Designing a minibinder against a deazaflavin-dependent oxidoreductase

This site asks one small protein to handle two kinds of chemistry: a polar stretch of loop and strand, rich in arginine and asparagine, and an oily surface of leucines and aromatic rings. Covering the oily part is favorable, but polar groups buried along the way need partners to replace their water. The target is a nitroreductase family deazaflavin-dependent oxidoreductase from a Chloroflexota bacterium. All structures and binding outcomes here are computed, and none has been measured.

Target sequence: MGVPLGPNALLTVRGRNSGLMRTNPVAVLARGGRRWVIGTFGEVNWVRNLRAAGEAVLTTGRRRESMHAVELTQAEAADFFANVVLPYVGNSAIKRWLLGLLGASDILRDPAGAATSRPVFELL

Starting binder: DDDDPSDEEISEEKGLELFEEIERIKKESGGDEKEFIFAAIDFLKSSKVNPKVIKAFLFSLLFMPQDD

Predicted starting complex, target first:
């Protein structure tokens, strides 16, 4: 089994200045054997660390995986939000409500705009 | 030197503890997405982790497989 299921993942990334390993819960989308992690809060420190390190340990349940991380370009991220994320969440009233509660309705209203403020990495 | 921790940072042990309970709640909800989401919110609020950690876990709920 190559694709973890479950709602939550922990991402452990080396700090870009300190070298200390830092763990954060992250939103991971898995589809078609591919996995992406979304910088839902925007340009925060774990995102900056991941960009600098290019690798992380993904923990899902009891499974730990050392992975490379490749940041999507803005054009790729816009496509990802519009064609992968939006269809996944947009038809669920409760998920649309949850997006609003989280301050992330931009993902529904303006996927290209969301791509400018919410980095996306593919995990390989 | 210091990579300021993100507010949603959490120990691996605590993070896994929260995951296990959320997975249990999902099973108990029997495929009812609304029941699961509200129960998960209630659990996370009672867990006494900081609000940014709660928000991070809630974001991940958006990407749960619909057939689960």
């Amino acid at each position: 089994m190559g694709v973890p299921l479950g709602p939550n993942a922990l991402l452990t990334v080396r700090g870009r200045n300190s070298g200390l390993m830092r763990t954060n819960p992250v939103a991971v989308l898995a589809r078609g054997g591919r996995r992406w992690v979304i910088g839902t809060f925007g340009e925060v420190n774990w995102v900056r660390n991941l960009r600098a390190a290019g690798e992380a340990v993904l923990t899902t349940g009891r499974r730990r995986e050392s992975m490379h991380a490749v940041e999507l370009t803005q054009a790729e991220a816009a496509d990802f939000f519009a064609n992968v994320v939006l269809p996944y969440v947009g038809n669920s009233a409760i998920k649309r409500w949850l997006l609003g509660l989280l301050g992330a309705s931009d993902i529904l209203r303006d996927p290209a705009g969301a791509a400018t403020s919410r980095p996306v990495f593919e995990l390989l | 030197d210091d990579d300021d921790p993100s507010d949603e940072e959490i120990s691996e042990e605590k993070g896994l503890e929260l995951f296990e309970e959320i997975e249990r709640i999902k099973k108990e909800s029997g495929g009812d997405e609304k029941e699961f989401i509200f129960a998960a919110i209630d659990f996370l609020k009672s867990s006494k982790v900081n609000p940014k950690v709660i928000k991070a876990f809630l974001f991940s709920l958006l990407f749960m497989p619909q057939d689960d």

The binder has 68 residues, with an acidic N-terminal loop, three helices and a short tail. Each candidate is built on the baseline, the best design so far, and compared with it. Swapped residues belong to the binder, and the residues they touch belong to the target.

The first candidate is Asp3→Ser/Glu8→Gly. Asp3 lies against the target loop from Gly15 to Ser18, while Glu8 rests on Asn24 and Phe41 and hydrogen-bonds to Trp46. By the score, the candidate is level with the baseline, which stays. Ser3 bonds to Arg22 and Gly8 makes little contact. The binder's Asp2 moves onto the vacated loop, suggesting that neighboring aspartates can cover for one another.

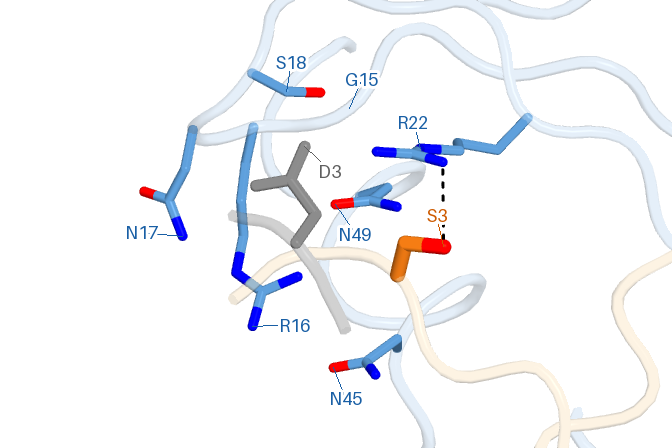
Asp3→Ser near target Gly15 to Ser18 and Arg22, with the old side chain gray, the new one orange and target residues blue. Here and below, any dashes link polar atoms that lie close in one sampled model; the text counts only contacts that most of the models share.

Next comes Asp4→Glu/Gly15→Asn/Leu62→Phe. Asp4 bonds through its backbone to Asn45, Gly15 grazes Leu10, and Leu62, in helix 3, sits against Lys95, Leu98 and Leu99. The result is inferior by the score. Asn15 gains hydrogen bonds to Asn8, but Glu4 loses Asn45, and Phe62 trades Leu98 and a backbone bond to Lys95 for Val85 and Val89. The ring may fit less well than leucine, though any of the swaps could be responsible.

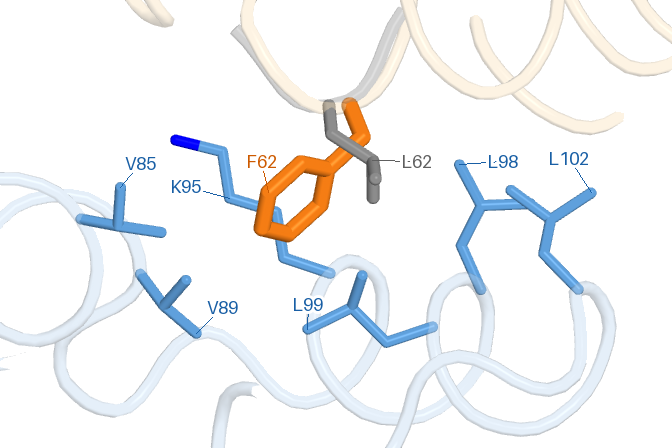
Leu62→Phe among target Val85, Val89, Lys95, Leu98 and Leu99.

Asp4→Gln/Ala56→Lys/Phe63→Asn alters the same loop position and two in helix 3. Ala56 meets Pro25 and Phe41, and Phe63 nestles among Ala27, Leu29, Ile38, Val85 and Tyr88. This candidate is far inferior by the score. The binder shifts, and Asn63 finds backbone hydrogen bonds while abandoning most of the hydrophobic pocket. Lys56 bonds to Asn24 but leaves Phe41. The new polar contacts probably cannot repay the lost nonpolar burial.

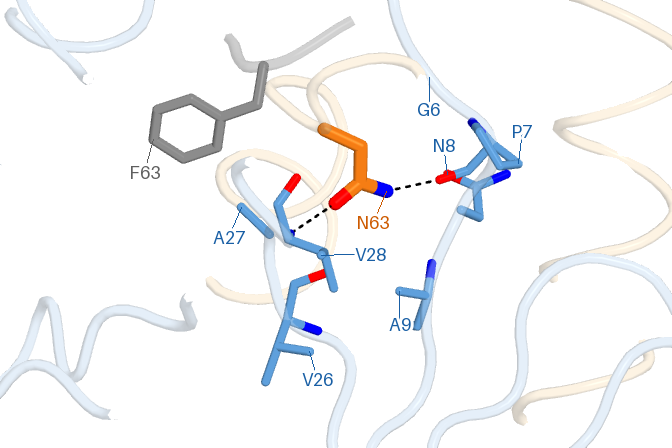
Phe63→Asn beside target Gly6, Pro7, Ala27 and Val28.

In helix 2, Lys34→Gln/Phe38→Leu replaces a lysine that brushes Ile94 and a ring lying on Ile94 and Trp97. The score is essentially unchanged, and the baseline stands. Leu38 keeps both partners and Gln34 settles on Ile94, so this patch seems not to require an aromatic ring.

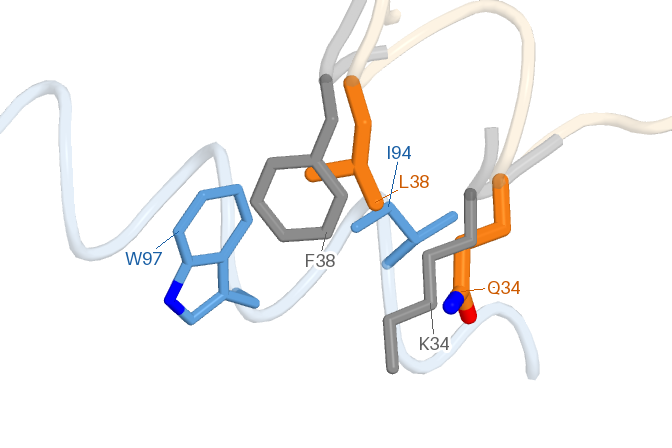
Phe38→Leu and Lys34→Gln against target Ile94 and Trp97.

Ile10→Gly/Ser60→Asp follows. Ile10 pairs its backbone with Thr23 and leans on Pro25, while Ser60 lies just off Pro7, Asn8, Val26 and Ala27. By the score, this one is far inferior. No reliable binding arrangement is predicted, so there are no new contacts to read. Glycine could loosen the backbone pairing, and aspartate could bury a charge without a partner.

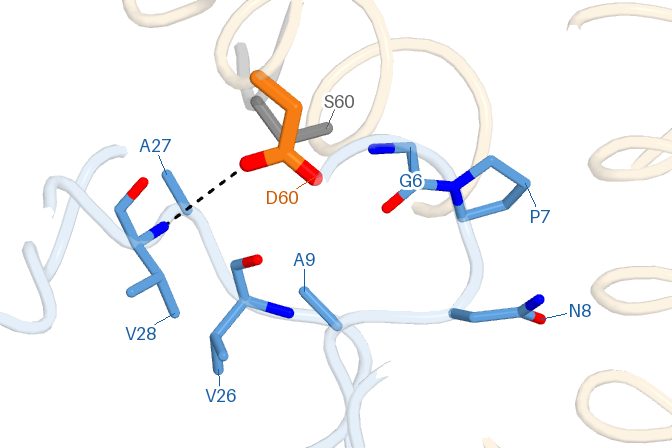
Ser60→Asp near target Pro7, Asn8, Val26 and Ala27.

With Phe57→Gln/Pro65→Ala, the outgoing residues are a ring on Pro25 and a proline at the edge of Tyr88. The candidate ties on the score and is set aside. Gln57 only skims Asn8 and Pro25, and Ala65 skims Lys95. The binder's Phe59 picks up Ile38 and Ile107, which may offset the loss, or Phe57 may simply be peripheral.

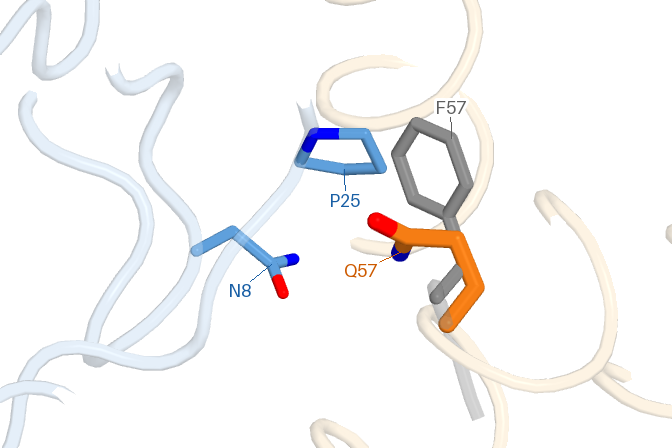
Phe57→Gln beside target Asn8 and Pro25.

Asp3→Asn/Ile10→Glu takes the charge from the residue on the Gly15 to Ser18 loop and puts one on the residue paired with Thr23. The pair proves far inferior by the score. The binder is repositioned, Asn3 turns to Arg22 and Asn45, and Glu10 loses both the backbone pairing and Pro25. Since serine was tolerated at position 3, losing Ile10 is the likelier cause.

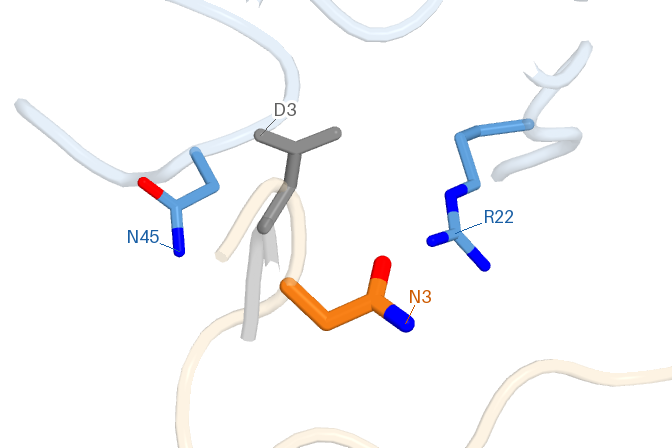
Asp3→Asn near target Arg22 and Asn45, with the old binder laid onto the new pose.

Asp3→Glu/Asp4→Trp/Glu33→Asp revisits the aspartates on that loop and on Asn45, and shortens a glutamate that bonds to Ser92 and forms a salt bridge with Lys95. The score hardly moves, leaving the baseline in place. Glu3 keeps only a backbone bond to Arg22, and Trp4 and Asp33 make little contact. The binder's Asp1 and Asp2 take up nearby partners, and the exposed salt bridge is apparently worth little.

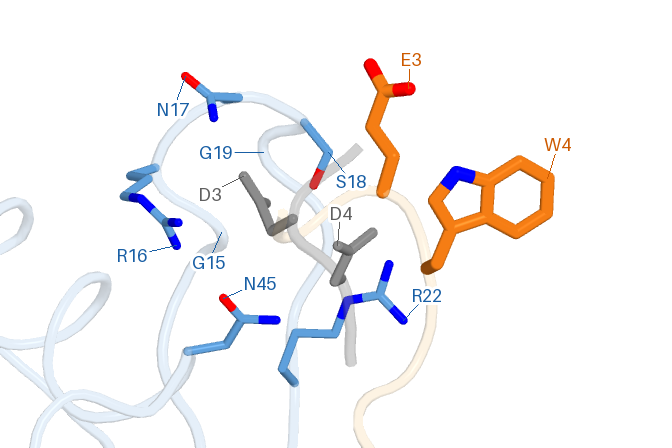
Asp3→Glu and Asp4→Trp near target Gly15 to Gly19, Arg22 and Asn45.

Glu8→Ser/Leu61→Ala trims the glutamate on Asn24, Phe41 and Trp46, along with a leucine that grazes Lys95 and Leu98. It is superior by the score, and both swaps enter the baseline. Ser8 hydrogen-bonds to Asn24, Ala61 has no lasting contact, and the binder's Asp1 gains a salt bridge to Arg16. A small neutral donor may be easier to accommodate than a carboxylate beside aromatic rings, although neither swap is tested alone.

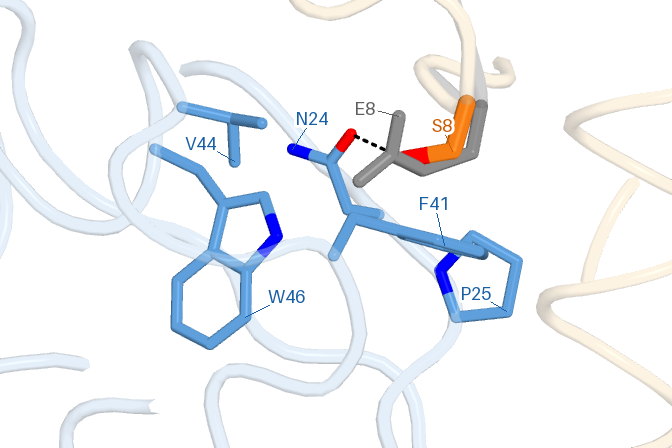
Glu8→Ser near target Asn24, Phe41 and Trp46.

Ser8→Gly/Phe63→Tyr removes the hydroxyl bonded to Asn24 and adds one to the ring in the hydrophobic pocket. The score places it as inferior to the new baseline. Gly8 loses the bond, and Tyr63 stays in the pocket but gives up Val85 and the backbone bond to Tyr88. A hydroxyl may be unwelcome in so oily a place, or the change at position 8 may undo the earlier gain.

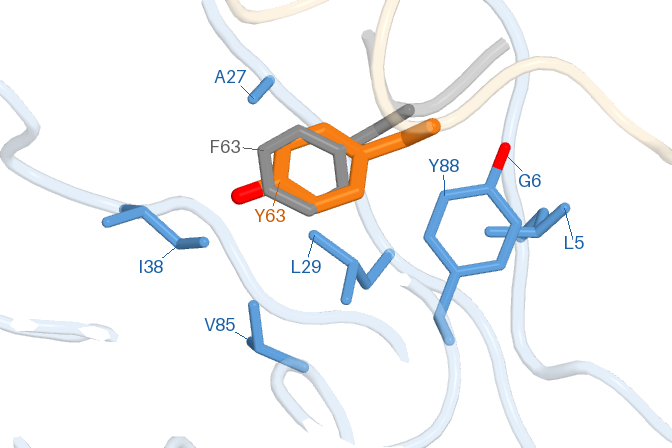
Phe63→Tyr among target Ala27, Leu29, Ile38, Val85 and Tyr88.

In Glu23→Asn/Ile37→Ser, the glutamate had been bonding to Asn8 and the isoleucine resting on Ile94 and Leu98. The two designs are comparable by the score, so neither swap is kept. Asn23 lies against Pro7, and Ser37 nearly loses touch with its partners. The binder's Lys34 closes on Ile94, perhaps compensating.

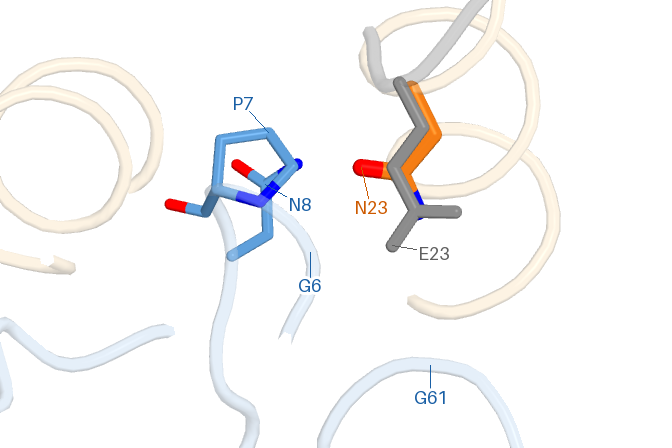
Glu23→Asn near target Pro7 and Asn8.

Phe19→Trp/Phe38→Leu enlarges the helix 1 ring that covers Asn8, Ala9, Leu10 and Pro25, and again replaces the ring on Ile94 and Trp97. The score shows no real difference, and the baseline holds. Trp19 contacts only Pro7 and Asn8, while Leu38 retains Trp97. Extra bulk at position 19 seems to displace contacts without improving them.

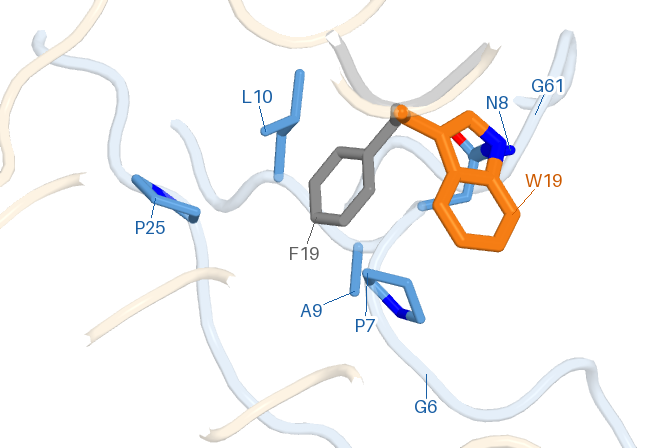
Phe19→Trp near target Pro7 to Leu10 and Pro25.

Glu9→Leu/Leu58→Pro changes a glutamate that forms a salt bridge with Arg22 and a backbone bond with Asn24, plus a leucine on Leu102. The outcome is far inferior by the score. Leu9 still touches Arg22 but makes neither bond. Pro58 still touches Leu102, yet proline lacks the amide hydrogen needed in mid-helix and could distort helix 3. Either could explain the drop.

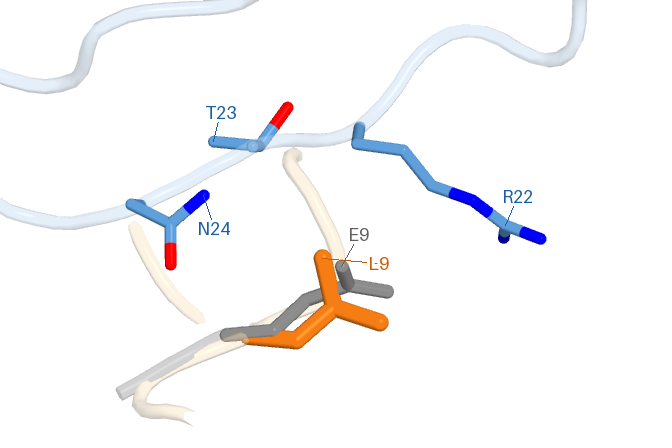
Glu9→Leu beside target Arg22, Thr23 and Asn24.

Pro5→Ala/Ser60→Ala replaces a proline against Arg22 and a serine that, in this baseline, bonds to the backbone of Val26. This pair is superior by the score and is carried forward. Ala5 keeps Arg22 and adds a backbone bond to Asn45 as the acidic loop rearranges. Ala60 sits lightly by Pro7, Val26 and Ala27. Removing proline may let the loop fit better, while alanine favors a helix and plausibly suits this close, largely nonpolar spot.

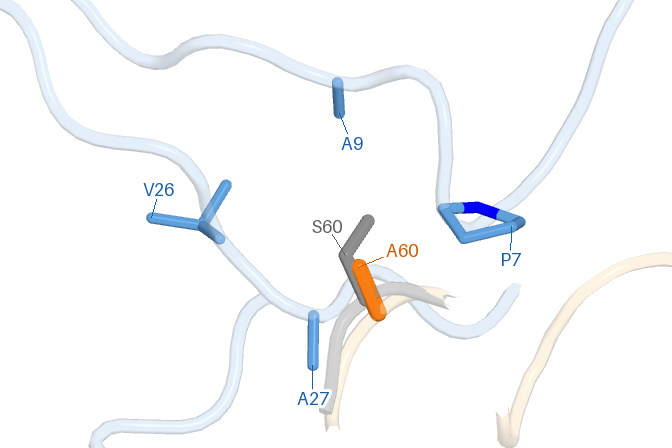
Ser60→Ala near target Pro7, Val26 and Ala27.

Glu12→Thr/Phe19→Ile/Leu58→Phe involves the salt bridge to Arg64, the ring over Asn8, Ala9, Leu10 and Pro25, and the leucine on Leu102. By the score, the combination is inferior. Thr12 loses the salt bridge, Ile19 keeps all but Pro25, and Phe58 gains no new partner. The missing charge pair may matter, as may two β-branched residues, which helices tend to disfavor.

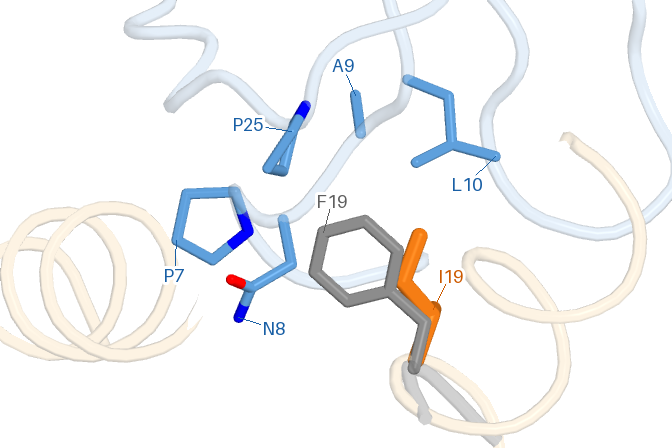
Phe19→Ile near target Asn8, Ala9, Leu10 and Pro25.

Phe19→Leu/Pro65→Met/Asp68→Asn changes that same ring, a proline skirting Leu5, Pro7 and Tyr88, and a terminal aspartate grazing Met1. The candidate is superior by the score and becomes the baseline. Met65 lies on Lys95 and bonds through its backbone to Tyr88, while Asn68 makes no lasting contact. Leu19 has the same partners as Ile19 did, so those contacts do not explain the difference. Leucine's helix preference may help, as may methionine's reach, since alanine at position 65 came with no gain.

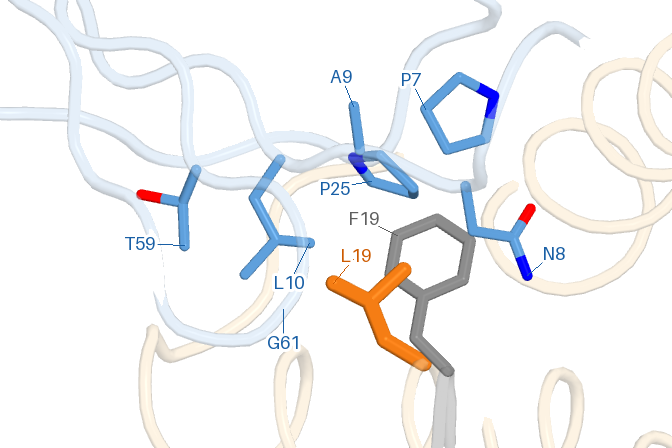
Phe19→Leu near target Asn8, Ala9, Leu10 and Pro25.

This baseline is the best design overall, carrying Pro5→Ala/Glu8→Ser/Phe19→Leu/Ser60→Ala/Leu61→Ala/Pro65→Met/Asp68→Asn. It is far superior to the start by the score, and its interface is predicted with confidence.

Final binder: DDDDASDSEISEEKGLELLEEIERIKKESGGDEKEFIFAAIDFLKSSKVNPKVIKAFLFAALFMMQDN

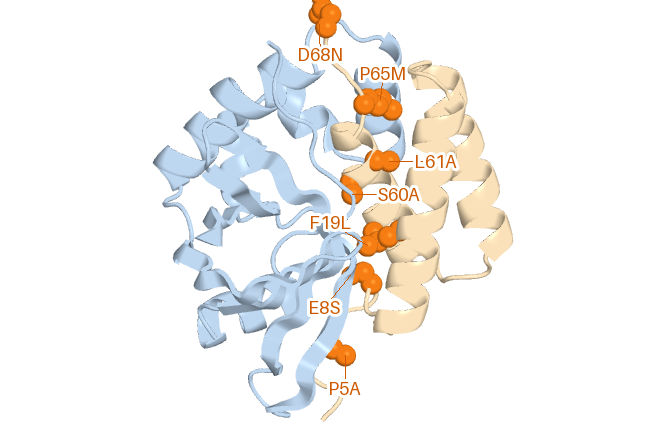
The whole final complex, with the target pale blue, the binder pale orange and side chains that differ from the start as orange spheres.

Because the swaps come in groups, the lessons for single positions are inferences. The predictions favor a hydrophobic helix 3, with Phe63 in the target's pocket of Ala27, Leu29, Ile38, Val85 and Tyr88, Phe59 alongside, and leucines at 58 and 62 against the target's Leu98, Leu99 and Leu102. Binder positions 56 and 60 suit alanine, while 19 and 65 suit flexible nonpolar side chains.

On the polar side, they favor Ile10 paired with the target's Thr23, Ser8 bonded to its Asn24, and glutamates at 9 and 12 facing its Arg22 and Arg64. The binder's leading aspartates can trade partners, and its helix 2 contacts are forgiving. The predictions argue against polar groups at 63, charge at 56 or 60, proline within helix 3, and glycine or glutamate at 10.